The starting design is a nanobody (VHH) against the FAD assembly factor SdhE from Alphaproteobacteria.

Target sequence: MIADRCYPTFYKMISIILHLNEFIMEEYRKRLLYKANYRGTKEADILFGGFAREYLHTLSKKELNSFEKILDESDDLLLKLILSGDTIPYHLDRQFLKKIIDFANGQ

Starting nanobody: QVQLVESGGGLVQAGGSLRLSCAASGFTGEILMMHWYRQAPGKEREWVAAISVSSGRTHYADSVKGRFTISRDNAKNTVYLQMNSLKPEDTAVYYCNVFLQYSRNRGGMYWGQGTQVTVSS

Predicted complex (target, then binder):
């Protein structure tokens, strides 16, 4: 019957989409972990790598996008932003950056 | 057990100079960066200067650039802030801060108690 034939196929398609989405997100997390761990300075490696190792698995898709934008900036700019907290570039998420600042302060 | 002890604060007339010191002790691991912050009455704490232990590279807030110099003594885990051409707006409690790697994969920031700097007009 059409309902019986479509029902197993429909659930299989949903399962494939969910598995593919999970795989894409896991590959994205792996890429961000790599970018966080391999900076140009030891202090940035420990700070951003440490944050990623602790929190990356709990970040939403929006938060992962925010983290990626932060990781695309130079170490000099990022360390200045985290140290000062002033003059945050328009394209960076202020609330997410505060999470990294709190991590650096032992929160 | 990490201890940061600031010293060298005091009262000084505008245009004068002070040198702050901060000695770090009671830790295991490696200090990666050393910083100075300040907090004026009724204001949020603001960053002043930083020095990378590995590269020796220094960074300054715009408000102090050209007037303040951060330096360190690796042998004593001590950071200094030479403050020249002091202004009344530099009046604040100055805090030492270090970014310490305390394990292979972990680090954190540690704070001193602060030292008062008062610049009279």
């Amino acid at each position: 019957m059409i309902a019986d034939r479509c029902y197993p196929t429909f659930y299989k398609m949903i399962s494939i989409i969910l598995h593919l989405n999970e795989f894409i997100m896991e590959e994205y997390r792996k890429r961000l972990l790599y970018k966080a761990n391999y900076r140009g300075t030891k202090e940035a490696d420990i700070l951003f790598g440490g944050f990623a190792r602790e929190y990356l698995h709990t970040l939403s898709k929006k938060e992962l996008n925010s983290f990626e934008k932060i990781l695309d900036e130079s170490d000099d700019l990022l360390l200045k932003l985290i140290l000062s907290g002033d003059t945050i570039p328009y394209h960076l998420d202020r609330q997410f950056l505060k999470k990294i600042i709190d991590f650096a302060n032992g929160q | 057990q990490v201890q940061l002890v600031e010293s060298g604060g005091g009262l000084v007339q505008a245009g004068g100079s002070l040198r702050l010191s901060c000695a770090a002790s009671g830790f295991t691991g490696e200090i990666l960066m050393m910083h100075w912050y300040r907090q004026a009455p009724g204001k949020e704490r603001e960053w002043v200067a930083a020095i990378s232990v590995s590269s020796g590279r220094t960074h300054y807030a715009d408000s102090v650039k050209g007037r303040f110099t951060i330096s360190r003594d690796n042998a004593k885990n001590t950071v200094y802030l030479q403050m020249n051409s002091l202004k009344p707006e530099d009046t604040a409690v100055y805090y030492c801060n270090v970014f310490l790697q305390y394990s292979r994969n972990r680090g954190g920031m540690y704070w001193g108690q602060g030292t008062q700097v008062t610049v009279s007009s």

Numbering runs sequentially along each chain rather than following an antibody scheme. All structures and binding effects described here are computed, not measured.

The nanobody sits on a largely helical surface. Its CDR1 and CDR2 surround target Lys42, Glu43 and Ile46 and reach Asp76, while framework Tyr37 and Trp47 meet target Leu83. CDR3 stretches from target Ile46 and Leu47 to Arg53, Glu54, Ala104 and Asn105. Each step makes one or two swaps in the parent sequence, the best binder design up to that point.

## Step 1: Arg106

Swapping arginine 106 to tryptophan in CDR3 gives a variant that underperforms badly in silico. The arginine forms a salt bridge with target Glu54, which a neutral ring cannot reproduce. No reliable pose emerges, so the tryptophan's contacts are unknown.

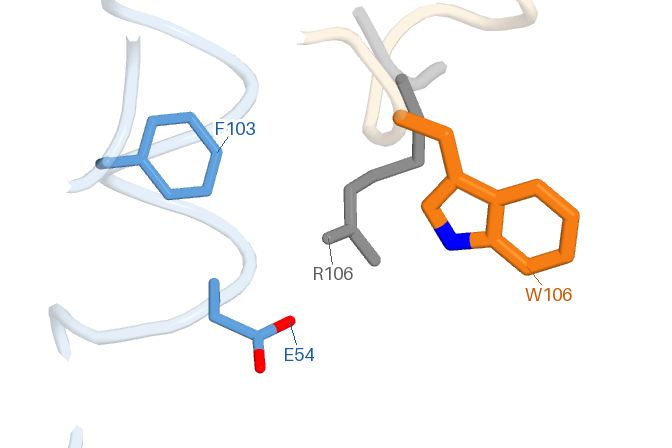
Arginine 106 (gray) to tryptophan (orange), overlaid on the parent's pose, with target Glu54 and Phe103 (blue). Each close-up shows one of several predicted models, with close polar atoms joined by dashes; the text goes by what most predictions agree on, which may be fewer bonds.

## Step 2: Gly107

With glycine 107 to valine in CDR3, the design far outperforms the parent sequence in silico and replaces it. Glycine only grazes target Ile46, whereas valine packs against target Phe103 and Ala104, probably filling a hydrophobic gap. Binder Arg104 also gains a backbone hydrogen bond to target Arg53, though binder Phe99 leaves target Glu43 and Ile46.

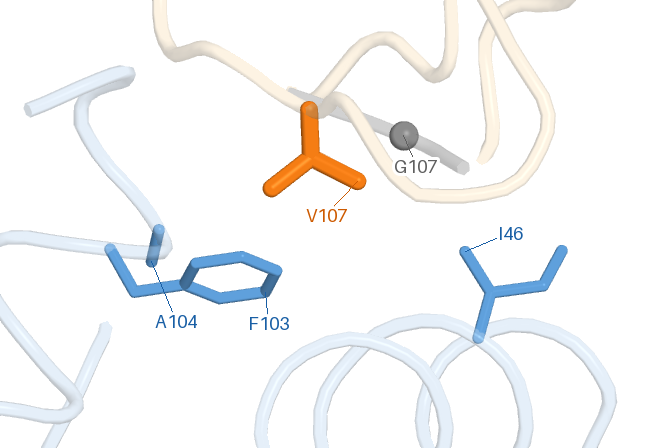
Glycine 107 to valine, with target Ile46, Phe103 and Ala104.

## Step 3: Leu32 and Ser52

Leucine 32 to asparagine in CDR1, together with serine 52 to alanine in CDR2, underperforms by a wide margin in silico. The swaps remove a hydrophobic side chain lying on target Lys42, Glu43 and Ile46, and a hydroxyl bonded to Glu43. The variant has no trustworthy pose, and either loss could be responsible.

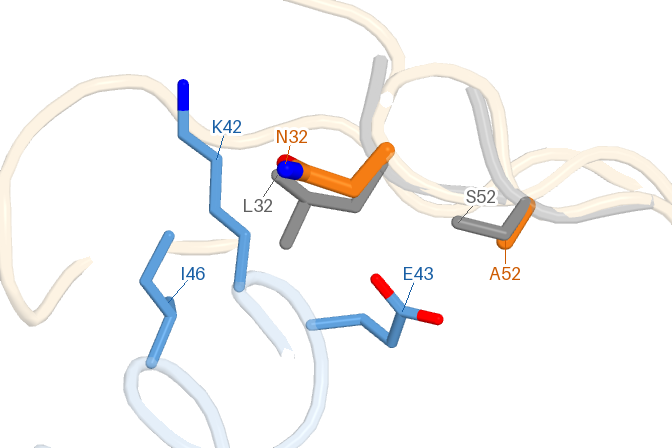
Leucine 32 to asparagine and serine 52 to alanine, overlaid on the parent's pose, with target Lys42, Glu43 and Ile46.

## Step 4: Met109

Methionine 109 to arginine in CDR3 outperforms in silico and is carried forward. Methionine rests on target Leu83. Arginine keeps that contact, adds a hydrogen bond to the Leu83 backbone and reaches target Asn105. A long nonpolar stem ending in hydrogen-bond donors seems to suit this spot.

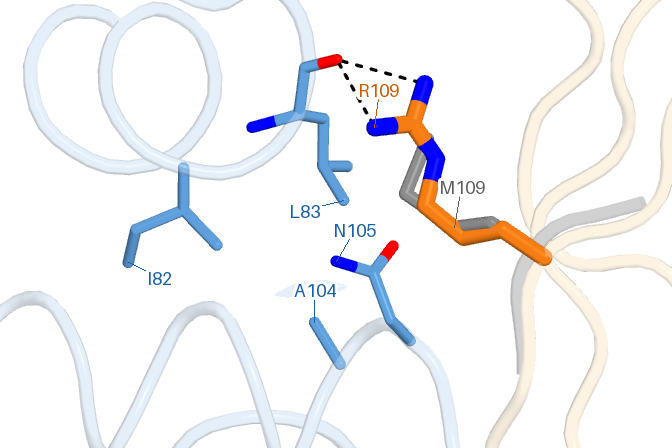
Methionine 109 to arginine, with target Ile82, Leu83, Ala104 and Asn105.

## Step 5: Leu32

The swap of leucine 32 to arginine underperforms heavily in silico. Leucine lies against target Glu43 and Ile46, but arginine keeps only Ile46, without pairing with the acid. The salt bridges from binder Glu30 to target Lys42 and binder Arg106 to target Glu54 also disappear, suggesting a wider disturbance.

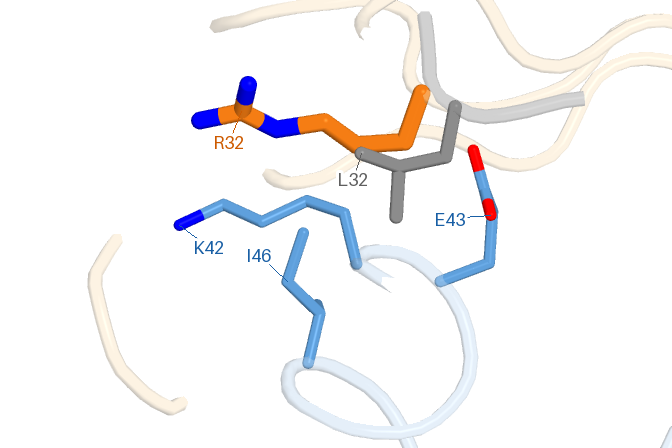
Leucine 32 to arginine, with target Lys42, Glu43 and Ile46.

## Step 6: Arg109

Changing arginine 109 to leucine underperforms in silico. Leucine packs against target Leu83 and Ala104, and its backbone bonds to that of Ala104. Its side chain cannot hydrogen-bond to the Leu83 backbone, however, which is the likely cost.

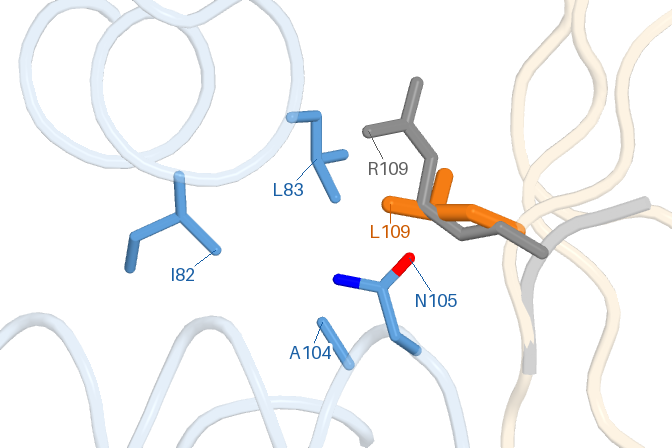
Arginine 109 to leucine, with target Ile82, Leu83, Ala104 and Asn105.

## Step 7: Ser52

Serine 52 to threonine underperforms the parent sequence in silico. The hydroxyl remains, yet its hydrogen bond to target Glu43 gives way to simple packing, and binder Leu32 loses touch with Glu43. The extra methyl may crowd a tight site.

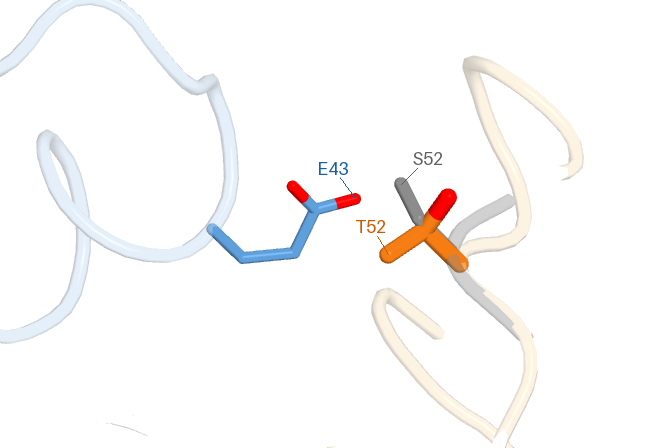
Serine 52 to threonine, with target Glu43.

## Step 8: Ser54 and Phe99

Pairing serine 54 to tryptophan in CDR2 with phenylalanine 99 to leucine in CDR3 underperforms sharply in silico. Tryptophan touches target Lys42, as serine does. Phenylalanine spans target Leu47, Leu83 and Ala104, while the smaller leucine just brushes Ala104, and binder Arg109 lets go of Leu83. An underfilled hydrophobic patch is plausible, but neither swap is tested alone.

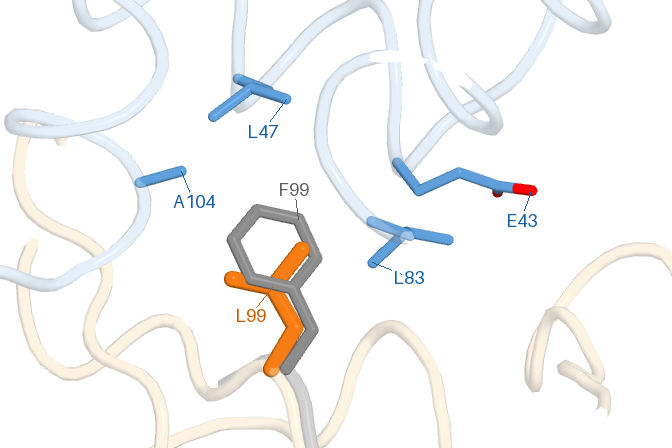
Phenylalanine 99 to leucine, with target Glu43, Leu47, Leu83 and Ala104.

## Step 9: Leu32

On its own, leucine 32 to asparagine underperforms in silico. Packing on target Glu43 and Ile46 fades to glancing contact, and binder Arg106 loses its salt bridge to target Glu54. A polar amide probably covers Ile46 poorly. The drop is milder than in step 3, hinting that alanine 52 contributes there, although the parent sequences differ.

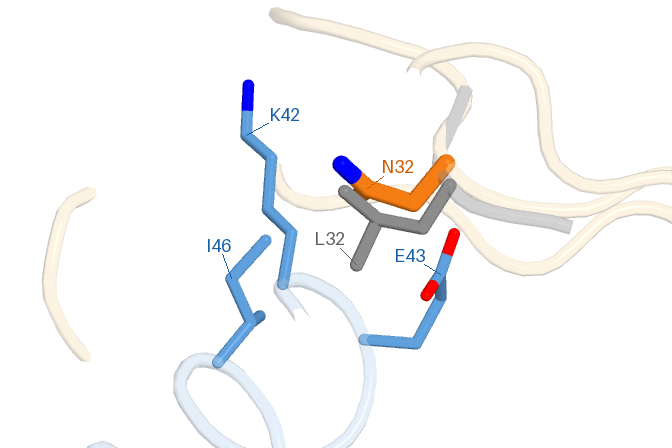
Leucine 32 to asparagine, with target Lys42, Glu43 and Ile46.

## Step 10: Tyr102 and Arg106

Two CDR3 swaps, tyrosine 102 to arginine and arginine 106 to tryptophan, together outperform in silico and give the new parent sequence. Position 102 only skims target Gly106 either way. Tryptophan trades the salt bridge with target Glu54 for a hydrogen bond and packs against target Glu54, Tyr55 and Phe103. Binder Asn105 also gains a bond to Glu54.

Unlike in step 1, the tryptophan is accompanied by binder Arg102, Val107 and Arg109, so context appears to matter. Neither swap can take sole credit.

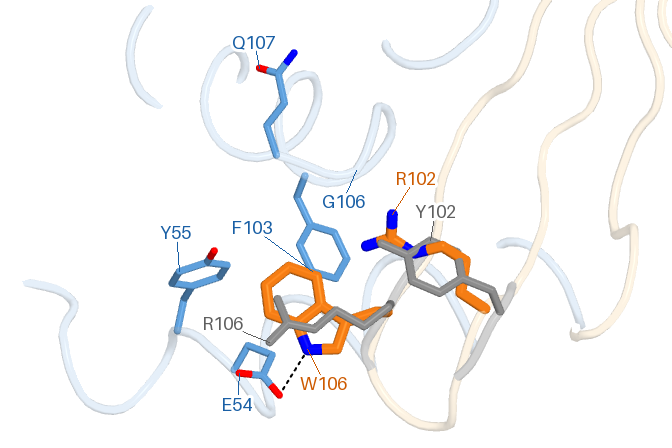
Arginine 106 to tryptophan and tyrosine 102 to arginine, with target Glu54, Tyr55, Phe103, Gly106 and Gln107.

## Step 11: Arg109

In silico, arginine 109 to asparagine underperforms greatly. Asparagine hydrogen-bonds to target Asn105 and the Ala104 backbone, but gives up both the bond and the packing at target Leu83. It appears too short to reach that residue.

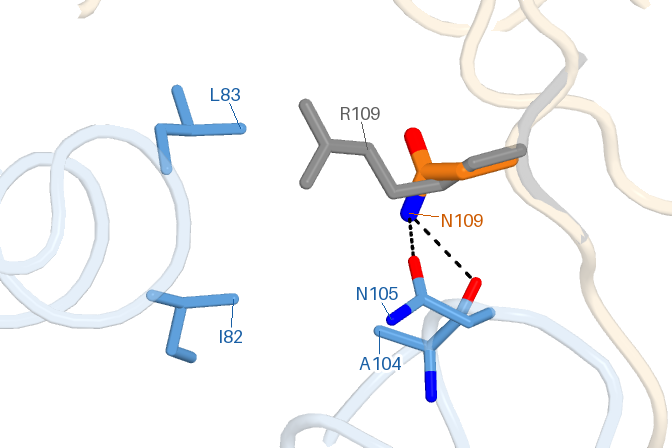
Arginine 109 to asparagine, with target Ile82, Leu83, Ala104 and Asn105.

## Step 12: Ser52 and His59

Serine 52 to asparagine plus histidine 59 to phenylalanine, both in CDR2, underperforms severely in silico. The pose shifts, and position 52 leaves target Glu43 to bond with target Asn105 and the Ala104 backbone. Position 59, previously just grazing target Asp76, lands on target Ile46 and Leu47, and binder Phe99 loses Leu47. Either swap could drive the move.

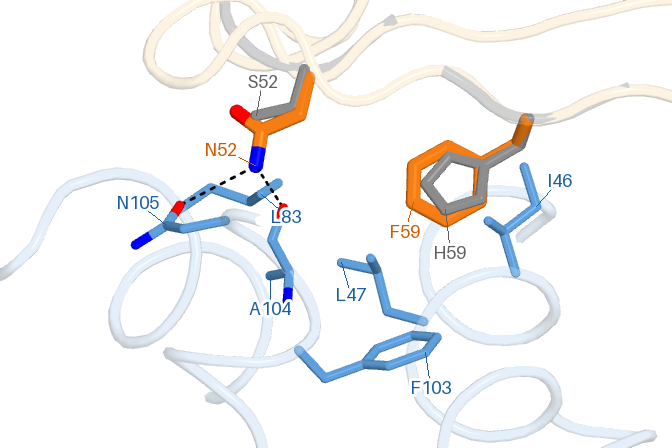
Serine 52 to asparagine and histidine 59 to phenylalanine, with the parent overlaid on the new pose, near target Ile46, Leu47, Leu83 and Ala104.

## Step 13: Arg104

Arginine 104 to lysine in CDR3 roughly matches the parent sequence in silico and is not adopted. The backbone hydrogen bond to target Arg53 survives, while packing against Arg53 and the close approach of like charges both go. Those changes may cancel out.

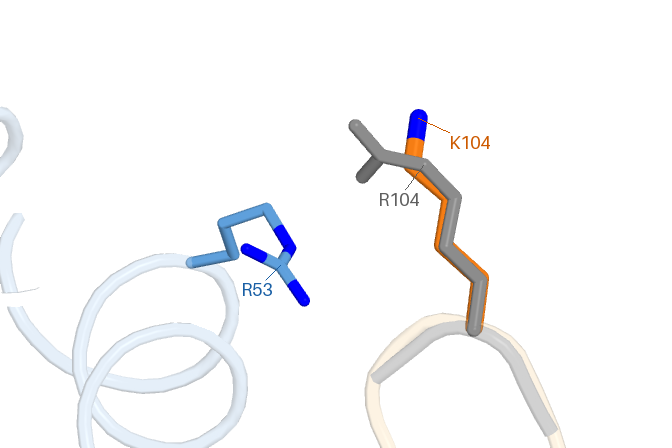
Arginine 104 to lysine, with target Arg53.

## Step 14: Gln101

A variant with glutamine 101 to phenylalanine in CDR3 underperforms by a long way in silico. The ring keeps glutamine's contact with target Ile46 and adds target Lys42, but binder Phe99 comes away from target Leu47 and Ala104. Local bulk seems to be gained at a neighbor's expense.

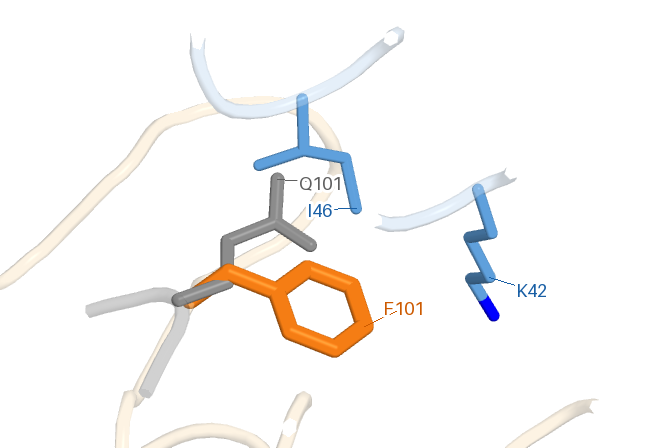
Glutamine 101 to phenylalanine, with target Lys42 and Ile46.

## Step 15: Glu30

Glutamate 30 to serine in CDR1 performs about level in silico, so the parent sequence stays. The salt bridge with target Lys42 vanishes, and serine finds no lasting partner. This ion pair apparently adds little to predicted binding, perhaps because water competes for both charges.

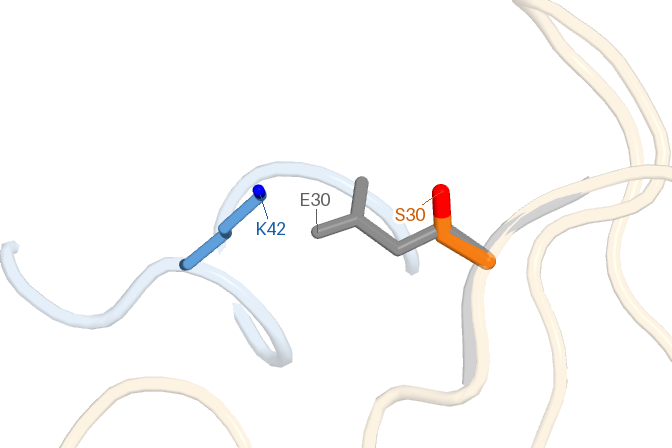
Glutamate 30 to serine, with target Lys42.

## Step 16: Val107

Going from valine 107 to isoleucine, the design underperforms steeply in silico. The side chain moves from target Phe103 and Ala104 to target Ile46 and Leu47, and binder Phe99 loses Leu47 and Ala104. One extra carbon seems to overfill a space that glycine leaves empty.

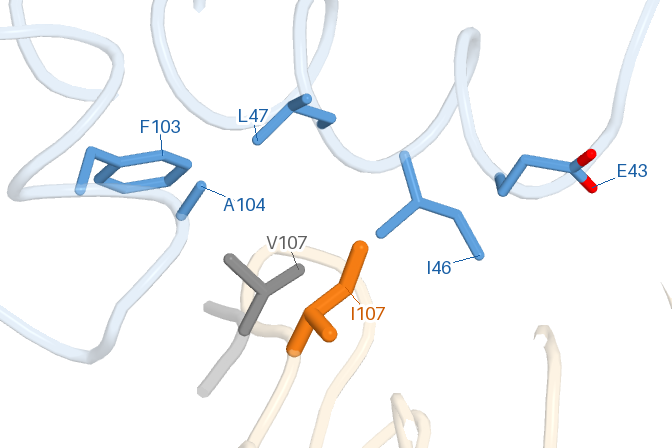
Valine 107 to isoleucine, with target Glu43, Ile46, Leu47, Phe103 and Ala104.

## Step 17: Gln101

Glutamine 101 to histidine underperforms by a large margin in silico. Both residues touch target Ile46, so the direct contact does not explain the drop. As in step 14, binder Phe99 loses target Leu47, and here binder Arg104 and Asn105 also lose packing on target Arg53 and Glu54. A rigid ring may unsettle CDR3.

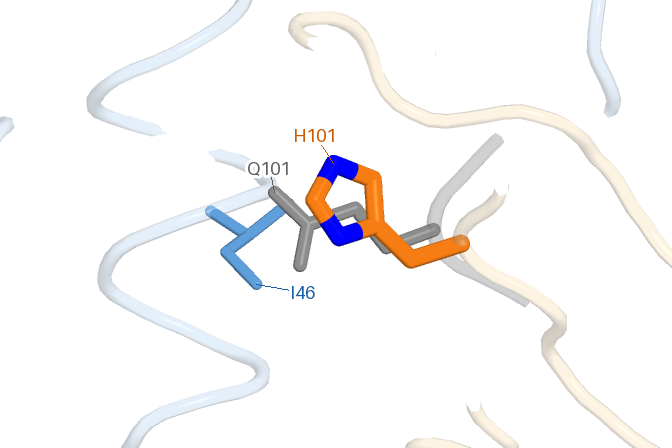
Glutamine 101 to histidine, with target Ile46.

## Step 18: Arg109

Returning arginine 109 to methionine underperforms in silico. Methionine still packs on target Leu83 and Asn105 but lacks the bond to the Leu83 backbone, and binder His35 loses contact with Leu83. This mirrors step 4.

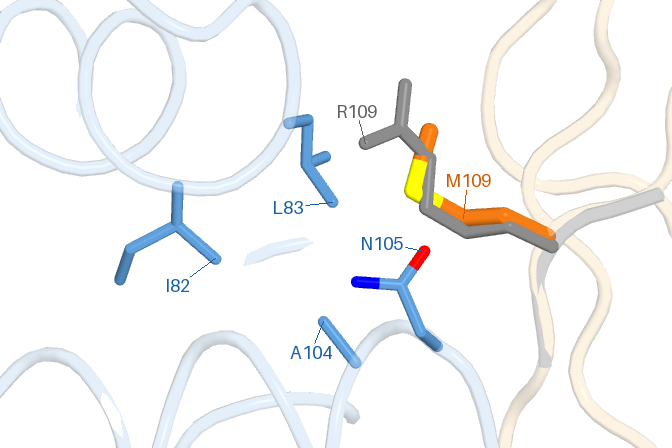
Arginine 109 to methionine, with target Ile82, Leu83, Ala104 and Asn105.

## The final design

The best design comes from step 10 and carries tyrosine 102 to arginine, arginine 106 to tryptophan, glycine 107 to valine and methionine 109 to arginine. It far outperforms the start in silico, with a confidently predicted interface.

Final nanobody: QVQLVESGGGLVQAGGSLRLSCAASGFTGEILMMHWYRQAPGKEREWVAAISVSSGRTHYADSVKGRFTISRDNAKNTVYLQMNSLKPEDTAVYYCNVFLQRSRNWVGRYWGQGTQVTVSS

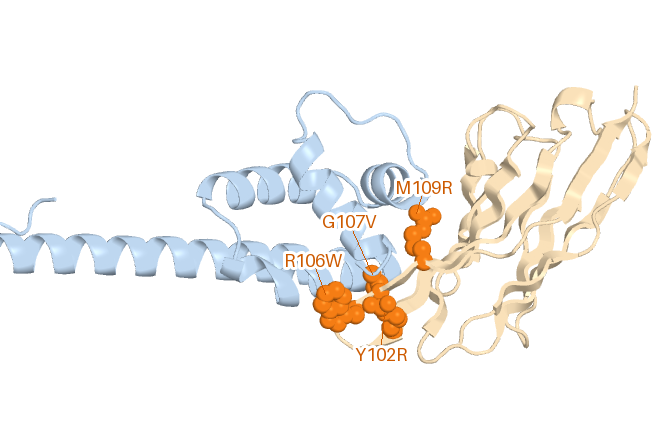
The final complex, with the target pale blue, the binder pale orange and the side chains that differ from the start as orange spheres.

## What the target wants

The predictions favor a snug fit on the hydrophobic patch of target Leu47, Leu83, Phe103 and Ala104. Valine suits binder position 107, beside Phe99, whose hold on Leu47 is lost in several much poorer variants. At binder position 109 they favor arginine, the only residue tried that both packs on target Leu83 and bonds to its backbone. Binder Trp106 fits against target Glu54, Tyr55 and Phe103, but is supported only alongside the other retained swaps.

Around target Glu43 and Ile46, the preferred binder residues are a hydrophobic leucine at 32, a small hydrogen-bonding serine at 52 and a flexible glutamine at 101. Binder positions 30 and 104 tolerate the one alternative tried at each. The predictions argue against asparagine or arginine at 32, added bulk at 52, rings at 101, anything larger than valine at 107, and short or purely nonpolar side chains at 109.